# Shaping a minibinder for an archaeal metallopeptidase domain

A surface that mixes oily and charged groups poses a double problem: a binder must cover the nonpolar side chains without stranding the polar ones. On this target, a putative phage metallopeptidase domain-containing protein from Archaea, leucines, methionines and aromatic rings lie close to histidines and arginines.

Target sequence: MGIKYYPADDVKKDAEDIVNTLKWLHVDFNNLGFLRSKGSTGRGTIARCHALGKAMQMAMGRTKGFYLIEVIHEKFDSLPKHEQMKTIIHELMHIPKTFGGGFIHHDVVCEDNVVVVYDHYTNLKQNSQTSPVPYDVKKHIEEKPKRVFVRQRRWF

The starting binder has 85 residues: QSEAAREYEEALESTARKLVKRKLSPSEEKDAFLDLFKRFMEANGGFPPSEDDDDDDDDDEARRRMAEQFDDDFEALVERVRRAQ

Here is the predicted structure of the unmutated complex.
């Protein structure tokens, strides 16, 4: 019945690939954990990025923060791979370049910005590849991203 | 009173004592924080349920409150352990 947590080494591996490909040098894997939860009560949530507070940083005797990416098994594992990668990118984008325990919120980390980052990641992977990607597949993804105005009215 | 809540409290105290005494390697500290997070969430049953969690700021606020409670509990424990040293 209750929530249970498990290692998410598969997510860690994908995150490492993303971070190395995008050259996100600020992401410190010694201070970034990965977990999978089962039995989550959130219906729409696919993943979460957690940031540990000042007490944890002080107790560890360091100036860097500690972050945790959680994927919700019931939602994340059924996604196509490209959507899984976008989800991981989304959670990584919550981590500021200072890596200091702060959190970039959803008014900046939004679907349009995630798609831009994902497209950049796939472009870099293609440029380092040993075999070409069929070009007609790229034609089907050329829909321009909508400019999404995030309306926060219900939060006033 | 639940078994998970007892296990969490025991783990929190043990870990806080080790952190205050600086007895954990960097990899052990990471494992300890992940274990404490896991135990805290299991003891609390995850975030409060919402019947509709699409774009719900109340879910974000409840998540923030729970994270703050975890930090407050840990900070209070660390301070208590330091005074007992």
């Amino acid at each position: 019945m209750g929530i249970k947590y498990y290692p998410a080494d598969d997510v860690k591996k994908d995150a490492e690939d993303i971070v190395n490909t995008l050259k996100w040098l600020h992401v410190d894997f010694n201070n970034l954990g990965f977990l999978r939860s089962k039995g989550s009560t959130g219906r729409g949530t696919i993943a979460r990025c957690h940031a540990l507070g000042k007490a944890m940083q002080m107790a560890m005797g360091r100036t860097k923060g500690f972050y945790l990416i959680e994927v919700i098994h019931e939602k994340f594992d059924s996604l196509p791979k490209h959507e899984q990668m976008k989800t991981i990118i989304h959670e990584l984008m919550h981590i500021p370049k200072t890596f200091g325990g702060g959190f970039i919120h959803h008014d900046v980390v939004c679907e349009d910005n995630v798609v831009v980052v994902y497209d950049h990641y796939t472009n870099l992977k293609q440029n380092s590849q040993t075999s070409p990607v069929p070009y007609d597949v790229k034609k089907h993804i050329e829909e321009k991203p909508k400019r999404v105005f995030v309306r926060q009215r219900r939060w006033f | 009173q639940s078994e998970a809540a007892r296990e969490y409290e025991e783990a929190l105290e043990s870990t806080a004592r080790k952190l205050v005494k600086r007895k954990l390697s960097p990899s052990e500290e990471k494992d300890a924080f992940l274990d404490l997070f896991k135990r805290f969430m299991e003891a609390n049953g995850g975030f409060p349920p919402s019947e509709d969690d699409d774009d719900d700021d109340d879910d974000d606020e409840a998540r923030r409150r729970m994270a703050e409670q975890f930090d407050d509990d840990f900070e209070a424990l660390v301070e208590r352990v330091r005074r007992a040293q």

All structures and binding outcomes here come from computation, not measurement. Each round makes substitutions in the template, the best design so far, and is judged against it.

## Round 1

F33I and L34T alter neighbors in the binder's second helix. Phe33 rests on the target's Leu52, Met56 and Met60, and Leu34 on its Gly33, Phe66 and Leu68.

The pair is expected to help, and the variant becomes the template. Ile33 now meets the target's Met56 and Phe66, and Thr34 its Leu35 and Leu68. Smaller side chains may let the helix settle more comfortably, although neither substitution can be credited alone.

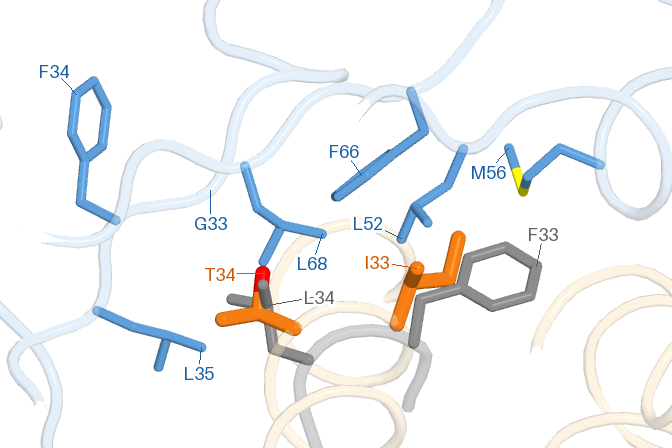
F33I and L34T near the target's Leu35, Met56, Phe66 and Leu68, with old side chains gray, new ones orange and target residues blue. Only one of the repeated predictions is pictured each time, with dashes for its possible hydrogen bonds; only those that persist from model to model count as bonds in the text.

## Round 2

K38Y replaces a second-helix lysine that lies against the target's Tyr5 and Leu35.

This is expected to hurt. Tyrosine keeps both partners, but the binder's distant Asp71 loses its hydrogen bond to the backbone of target Gly53. A rigid ring may fit less easily than a flexible chain.

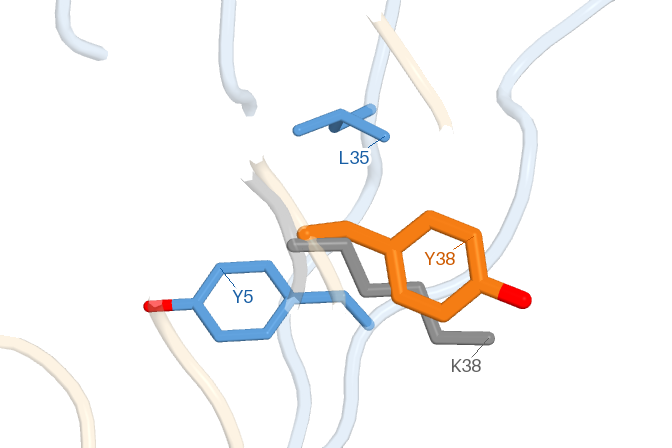
K38Y beside the target's Tyr5 and Leu35.

## Round 3

K38Q puts a neutral amide in place of the same lysine, next to target Tyr5 and Leu35.

Predicted binding is essentially unchanged, and the template keeps Lys38. Glutamine preserves the packing and adds a hydrogen bond to the Tyr5 backbone. Flexibility thus seems to matter more here than charge.

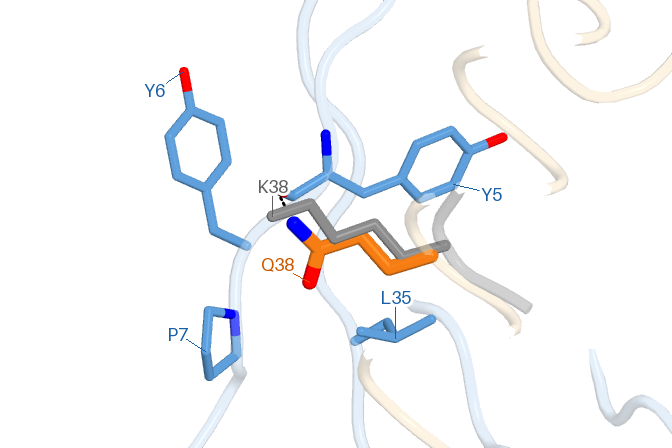
K38Q with the target's Tyr5, Tyr6, Pro7 and Leu35.

## Round 4

S50P and D53E fall in the binder's loop between its second and third helices. Ser50 has no lasting target contact, while Asp53 forms a salt bridge with target Arg43.

Together they are expected to hurt. Glu53 retains the bridge and Pro50 finds no steady partner, but the binder shifts, its Ile33 trading target Met56 for Leu52. Proline's backbone restriction or glutamate's extra length could be responsible.

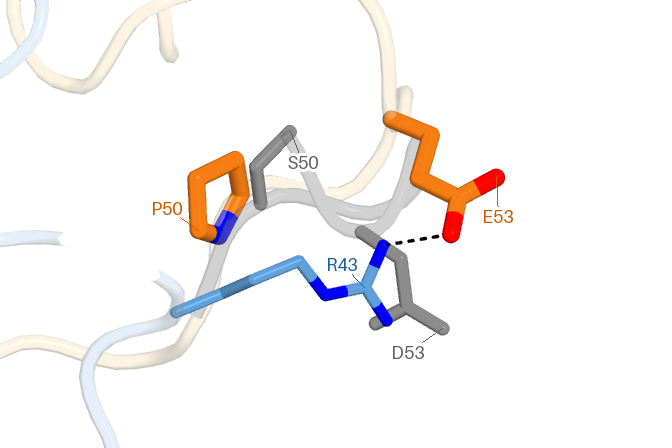
S50P and D53E near the target's Arg43.

## Round 5

D60R and R63I change the binder's third helix. Asp60 hydrogen-bonds to the target's His106, and Arg63 lies against its His50 and Phe103.

The expected effect is to hurt binding. In a shifted pose, Arg60 has no stable partner and Ile63 only grazes target residues Arg153 to Trp155. Losing either original attachment could explain the result.

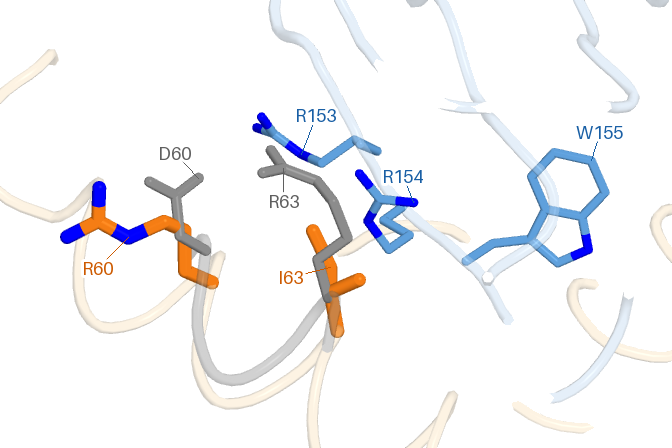
D60R and R63I with the target's Arg153, Arg154 and Trp155, the old binder overlaid on the new pose.

## Round 6

R63D, made alone, reverses the charge of the binder residue touching target His50 and Phe103.

It is expected to hurt. The binder moves, and Asp63 pairs with target Arg153. Arginine's long chain and flat tip probably suit the two rings in a way that neither aspartate nor isoleucine reproduces, and a new salt bridge does not compensate.

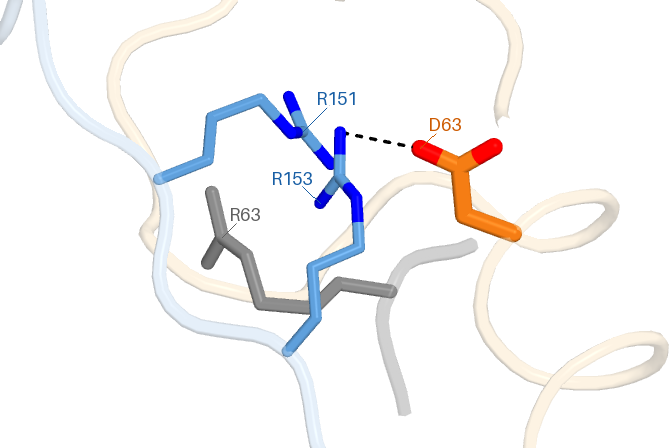
R63D with the target's Arg151 and Arg153, the old binder overlaid on the new pose.

## Round 7

P26F and E42D lie toward opposite ends of the binder's second helix. Pro26 touches target Asn30, while Glu42 packs against target Lys4 and Tyr5 and hydrogen-bonds to the Tyr5 backbone.

These are expected to hurt severely. No reliable binding arrangement emerges, so new contacts cannot be read. Phenylalanine may be too bulky, or aspartate too short to reach the backbone.

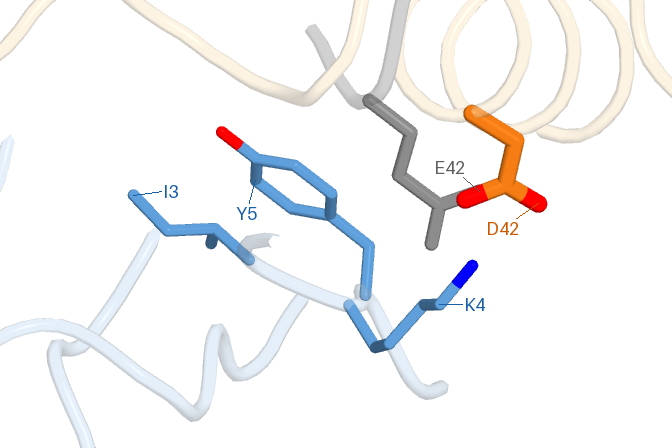
E42D beside the target's Ile3, Lys4 and Tyr5.

## Round 8

E29R and D57E come together. The binder's Glu29, in the second helix, touches target Met60 and forms a salt bridge with target Arg62. Its Asp57, in the third helix, has no regular partner.

The combination is expected to help and enters the template. Arg29 packs on Met60 and Arg62 despite the like charge, while Glu57 stays unengaged. The contacts do not explain the gain, and either substitution may contribute.

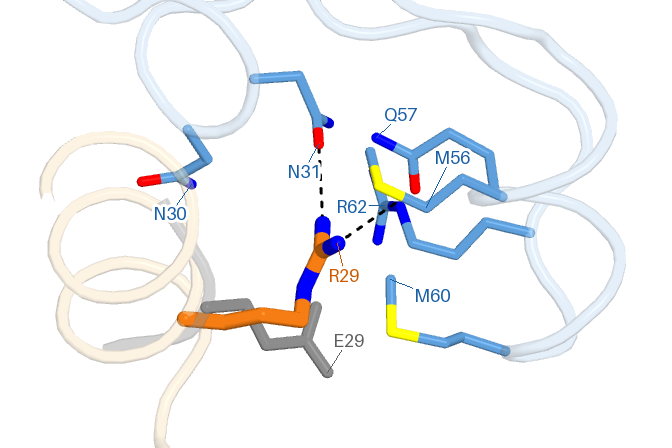
E29R near the target's Asn30, Met60 and Arg62.

## Round 9

R29L exchanges the binder's new arginine, lying on target Met60 and Arg62, for a nonpolar residue.

Leucine is expected to hurt. It keeps Met60 but loses Arg62, suggesting that length or a polar tip is worth more here than relief from charge repulsion.

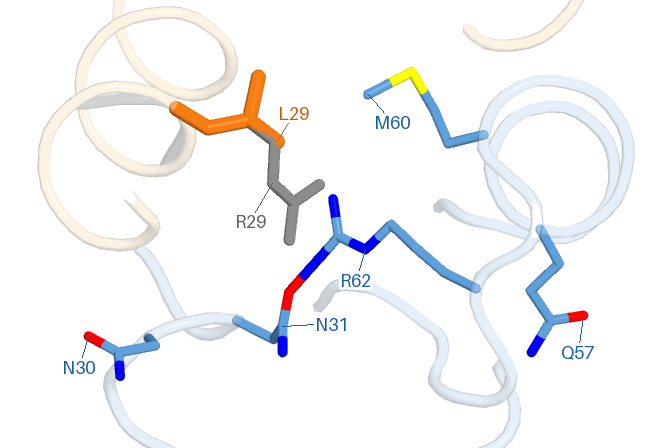
R29L near the target's Met60 and Arg62.

## Round 10

F37S and F74Y alter two binder rings. Phe37, in the second helix, covers the target's His50, Leu52 and Leu68. Phe74, in the third, touches its Met56 and Met60.

The two are expected to hurt. Tyr74 keeps both methionines, whereas Ser37 scarcely reaches the leucines. Lost nonpolar packing at position 37 is the likelier cause, though it is not tested separately.

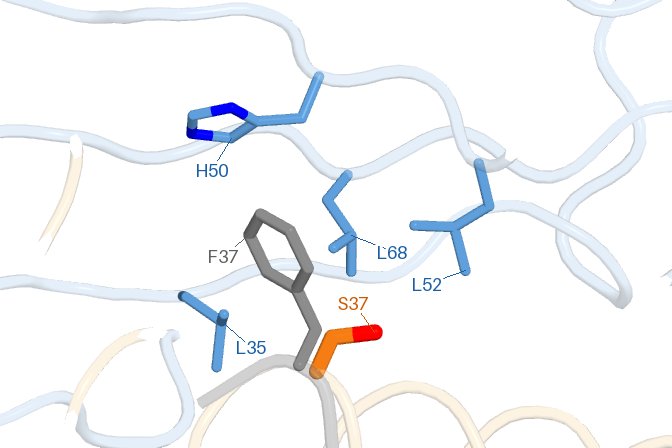
F37S with the target's Leu35, His50, Leu52 and Leu68.

## Round 11

K30Y replaces a second-helix lysine that packs on the target's Asn30, Leu32 and Phe66, close to the like charge of its Lys12.

The substitution is expected to hurt. Tyrosine keeps that packing, adds target Gly33 and hydrogen-bonds to the Leu32 backbone, but binder Pro26 loses Asn30. The ring may displace the start of the helix, although the contacts offer no clear explanation.

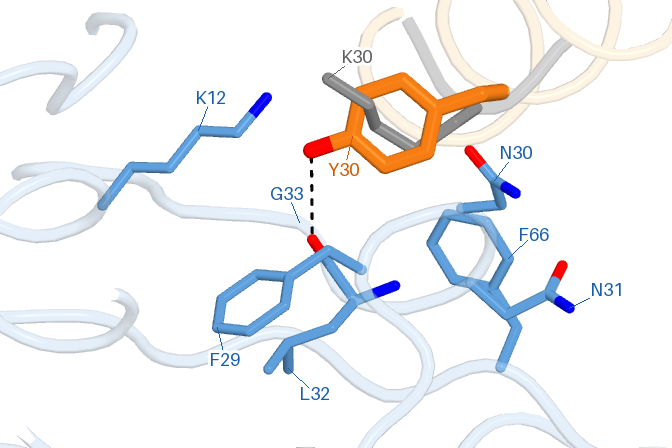
K30Y among the target's Lys12, Asn30, Leu32, Gly33 and Phe66.

## Round 12

G46A adds a methyl group to a binder loop residue that brushes target Ile3 and Tyr5.

Even this small addition is expected to hurt. Ala46 makes no persistent contact, and neighboring Phe47 loses target His50. The loop may need a backbone conformation that glycine adopts more readily.

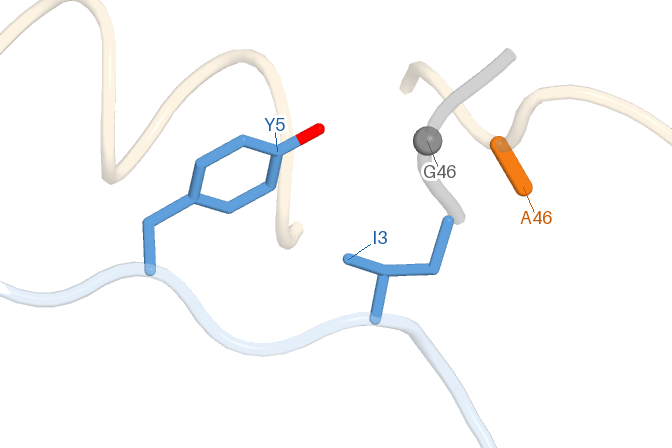
G46A near the target's Ile3 and Tyr5.

## Round 13

I33E introduces a charge where the binder's isoleucine rests on target Met56 and Phe66.

It is expected to hurt badly. The pose changes, and Glu33 keeps Phe66 but leaves Met56, forming a salt bridge with target Arg62. A carboxylate is costly to strip of water, which probably makes it a poor match for this oily patch.

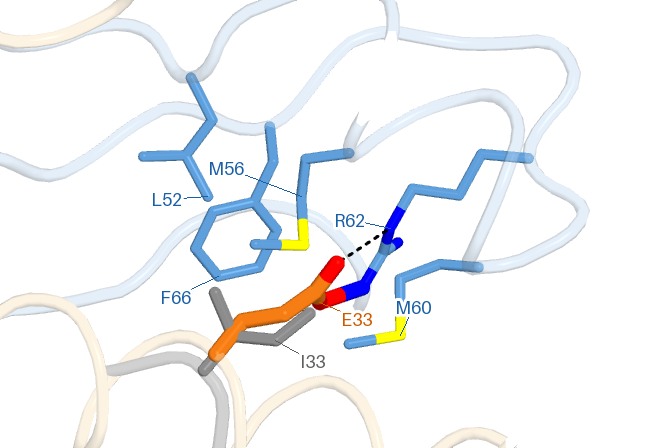
I33E with the target's Met56, Met60, Arg62 and Phe66.

## Round 14

R29F accompanies D59E. The binder's Arg29 lies on target Met60 and Arg62, and its Asp59, in the third helix, hydrogen-bonds to target Thr45.

This pairing is expected to hurt greatly, and no dependable pose is found. Leucine's result makes a nonpolar residue at position 29 suspect, but lengthening Asp59 could also spoil its hydrogen bond.

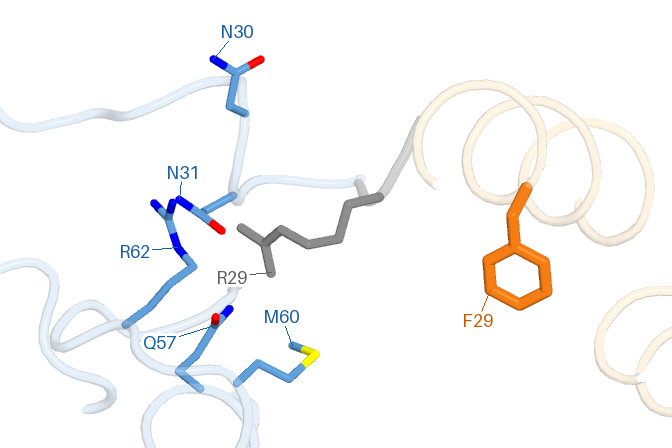
R29F near the target's Met60 and Arg62, the variant overlaid on the earlier design's pose.

## Round 15

A67D replaces a third-helix alanine that only lightly touches target Ala51 and Leu52.

Aspartate is expected to help, and this variant becomes the template. Asp67 packs on target His50 and Leu52 and hydrogen-bonds to His50 and the Ala51 backbone. The binder's Phe47 and Ser50 also gain contact with target Arg43. The short acid probably satisfies polar groups that alanine leaves unpaired.

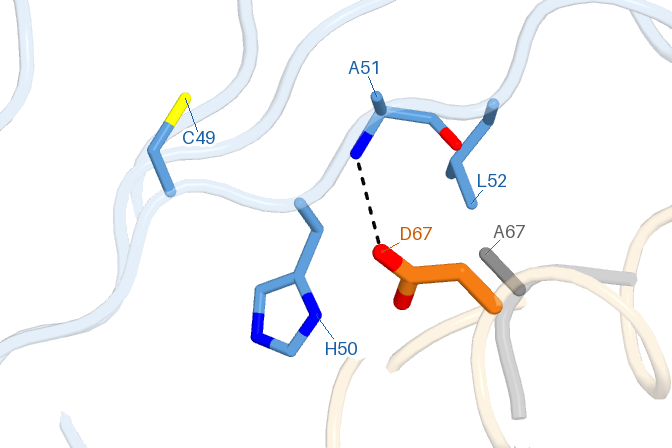
A67D beside the target's Cys49, His50, Ala51 and Leu52.

## The resulting design

The best design overall carries E29R, F33I, L34T, D57E and A67D. It is predicted to bind far better than the starting design, with a confidently modelled interface.

Final sequence: QSEAAREYEEALESTARKLVKRKLSPSERKDAITDLFKRFMEANGGFPPSEDDDDDEDDDEARRRMDEQFDDDFEALVERVRRAQ

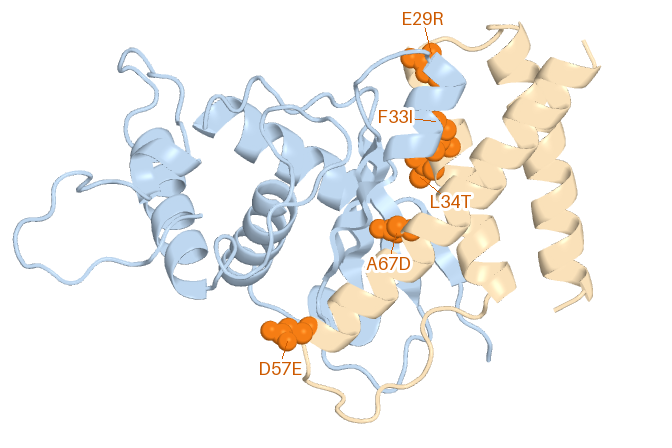
The final complex, with the target pale blue, the binder pale orange and side chains that differ from the start as orange spheres.

## What the target wants

Along the binder's second helix, the predictions favor nonpolar cover: isoleucine at 33 for target Met56 and Phe66, paired with threonine at 34, and probably a large ring at 37 for His50, Leu52 and Leu68. At the margins they prefer long, flexible polar residues, namely Arg29, Lys30 and lysine or glutamine at 38. Glu42 bonds to the target's backbone, and Gly46 appears to preserve the loop's fit.

Along the third helix, they favor Arg63 against target His50 and Phe103, and Asp67 against His50 and Ala51. The final model also has binder Asp58 and Asp59 pairing with target Arg43, and Asp71 bonding to the backbone from Gly53 to Ala55, though these are not tested individually.

The predictions argue against an acid at 33 or 63, tyrosine at 30 or 38, leucine at 29 and alanine at 46. They give little reason to pursue a new salt bridge at the cost of existing packing.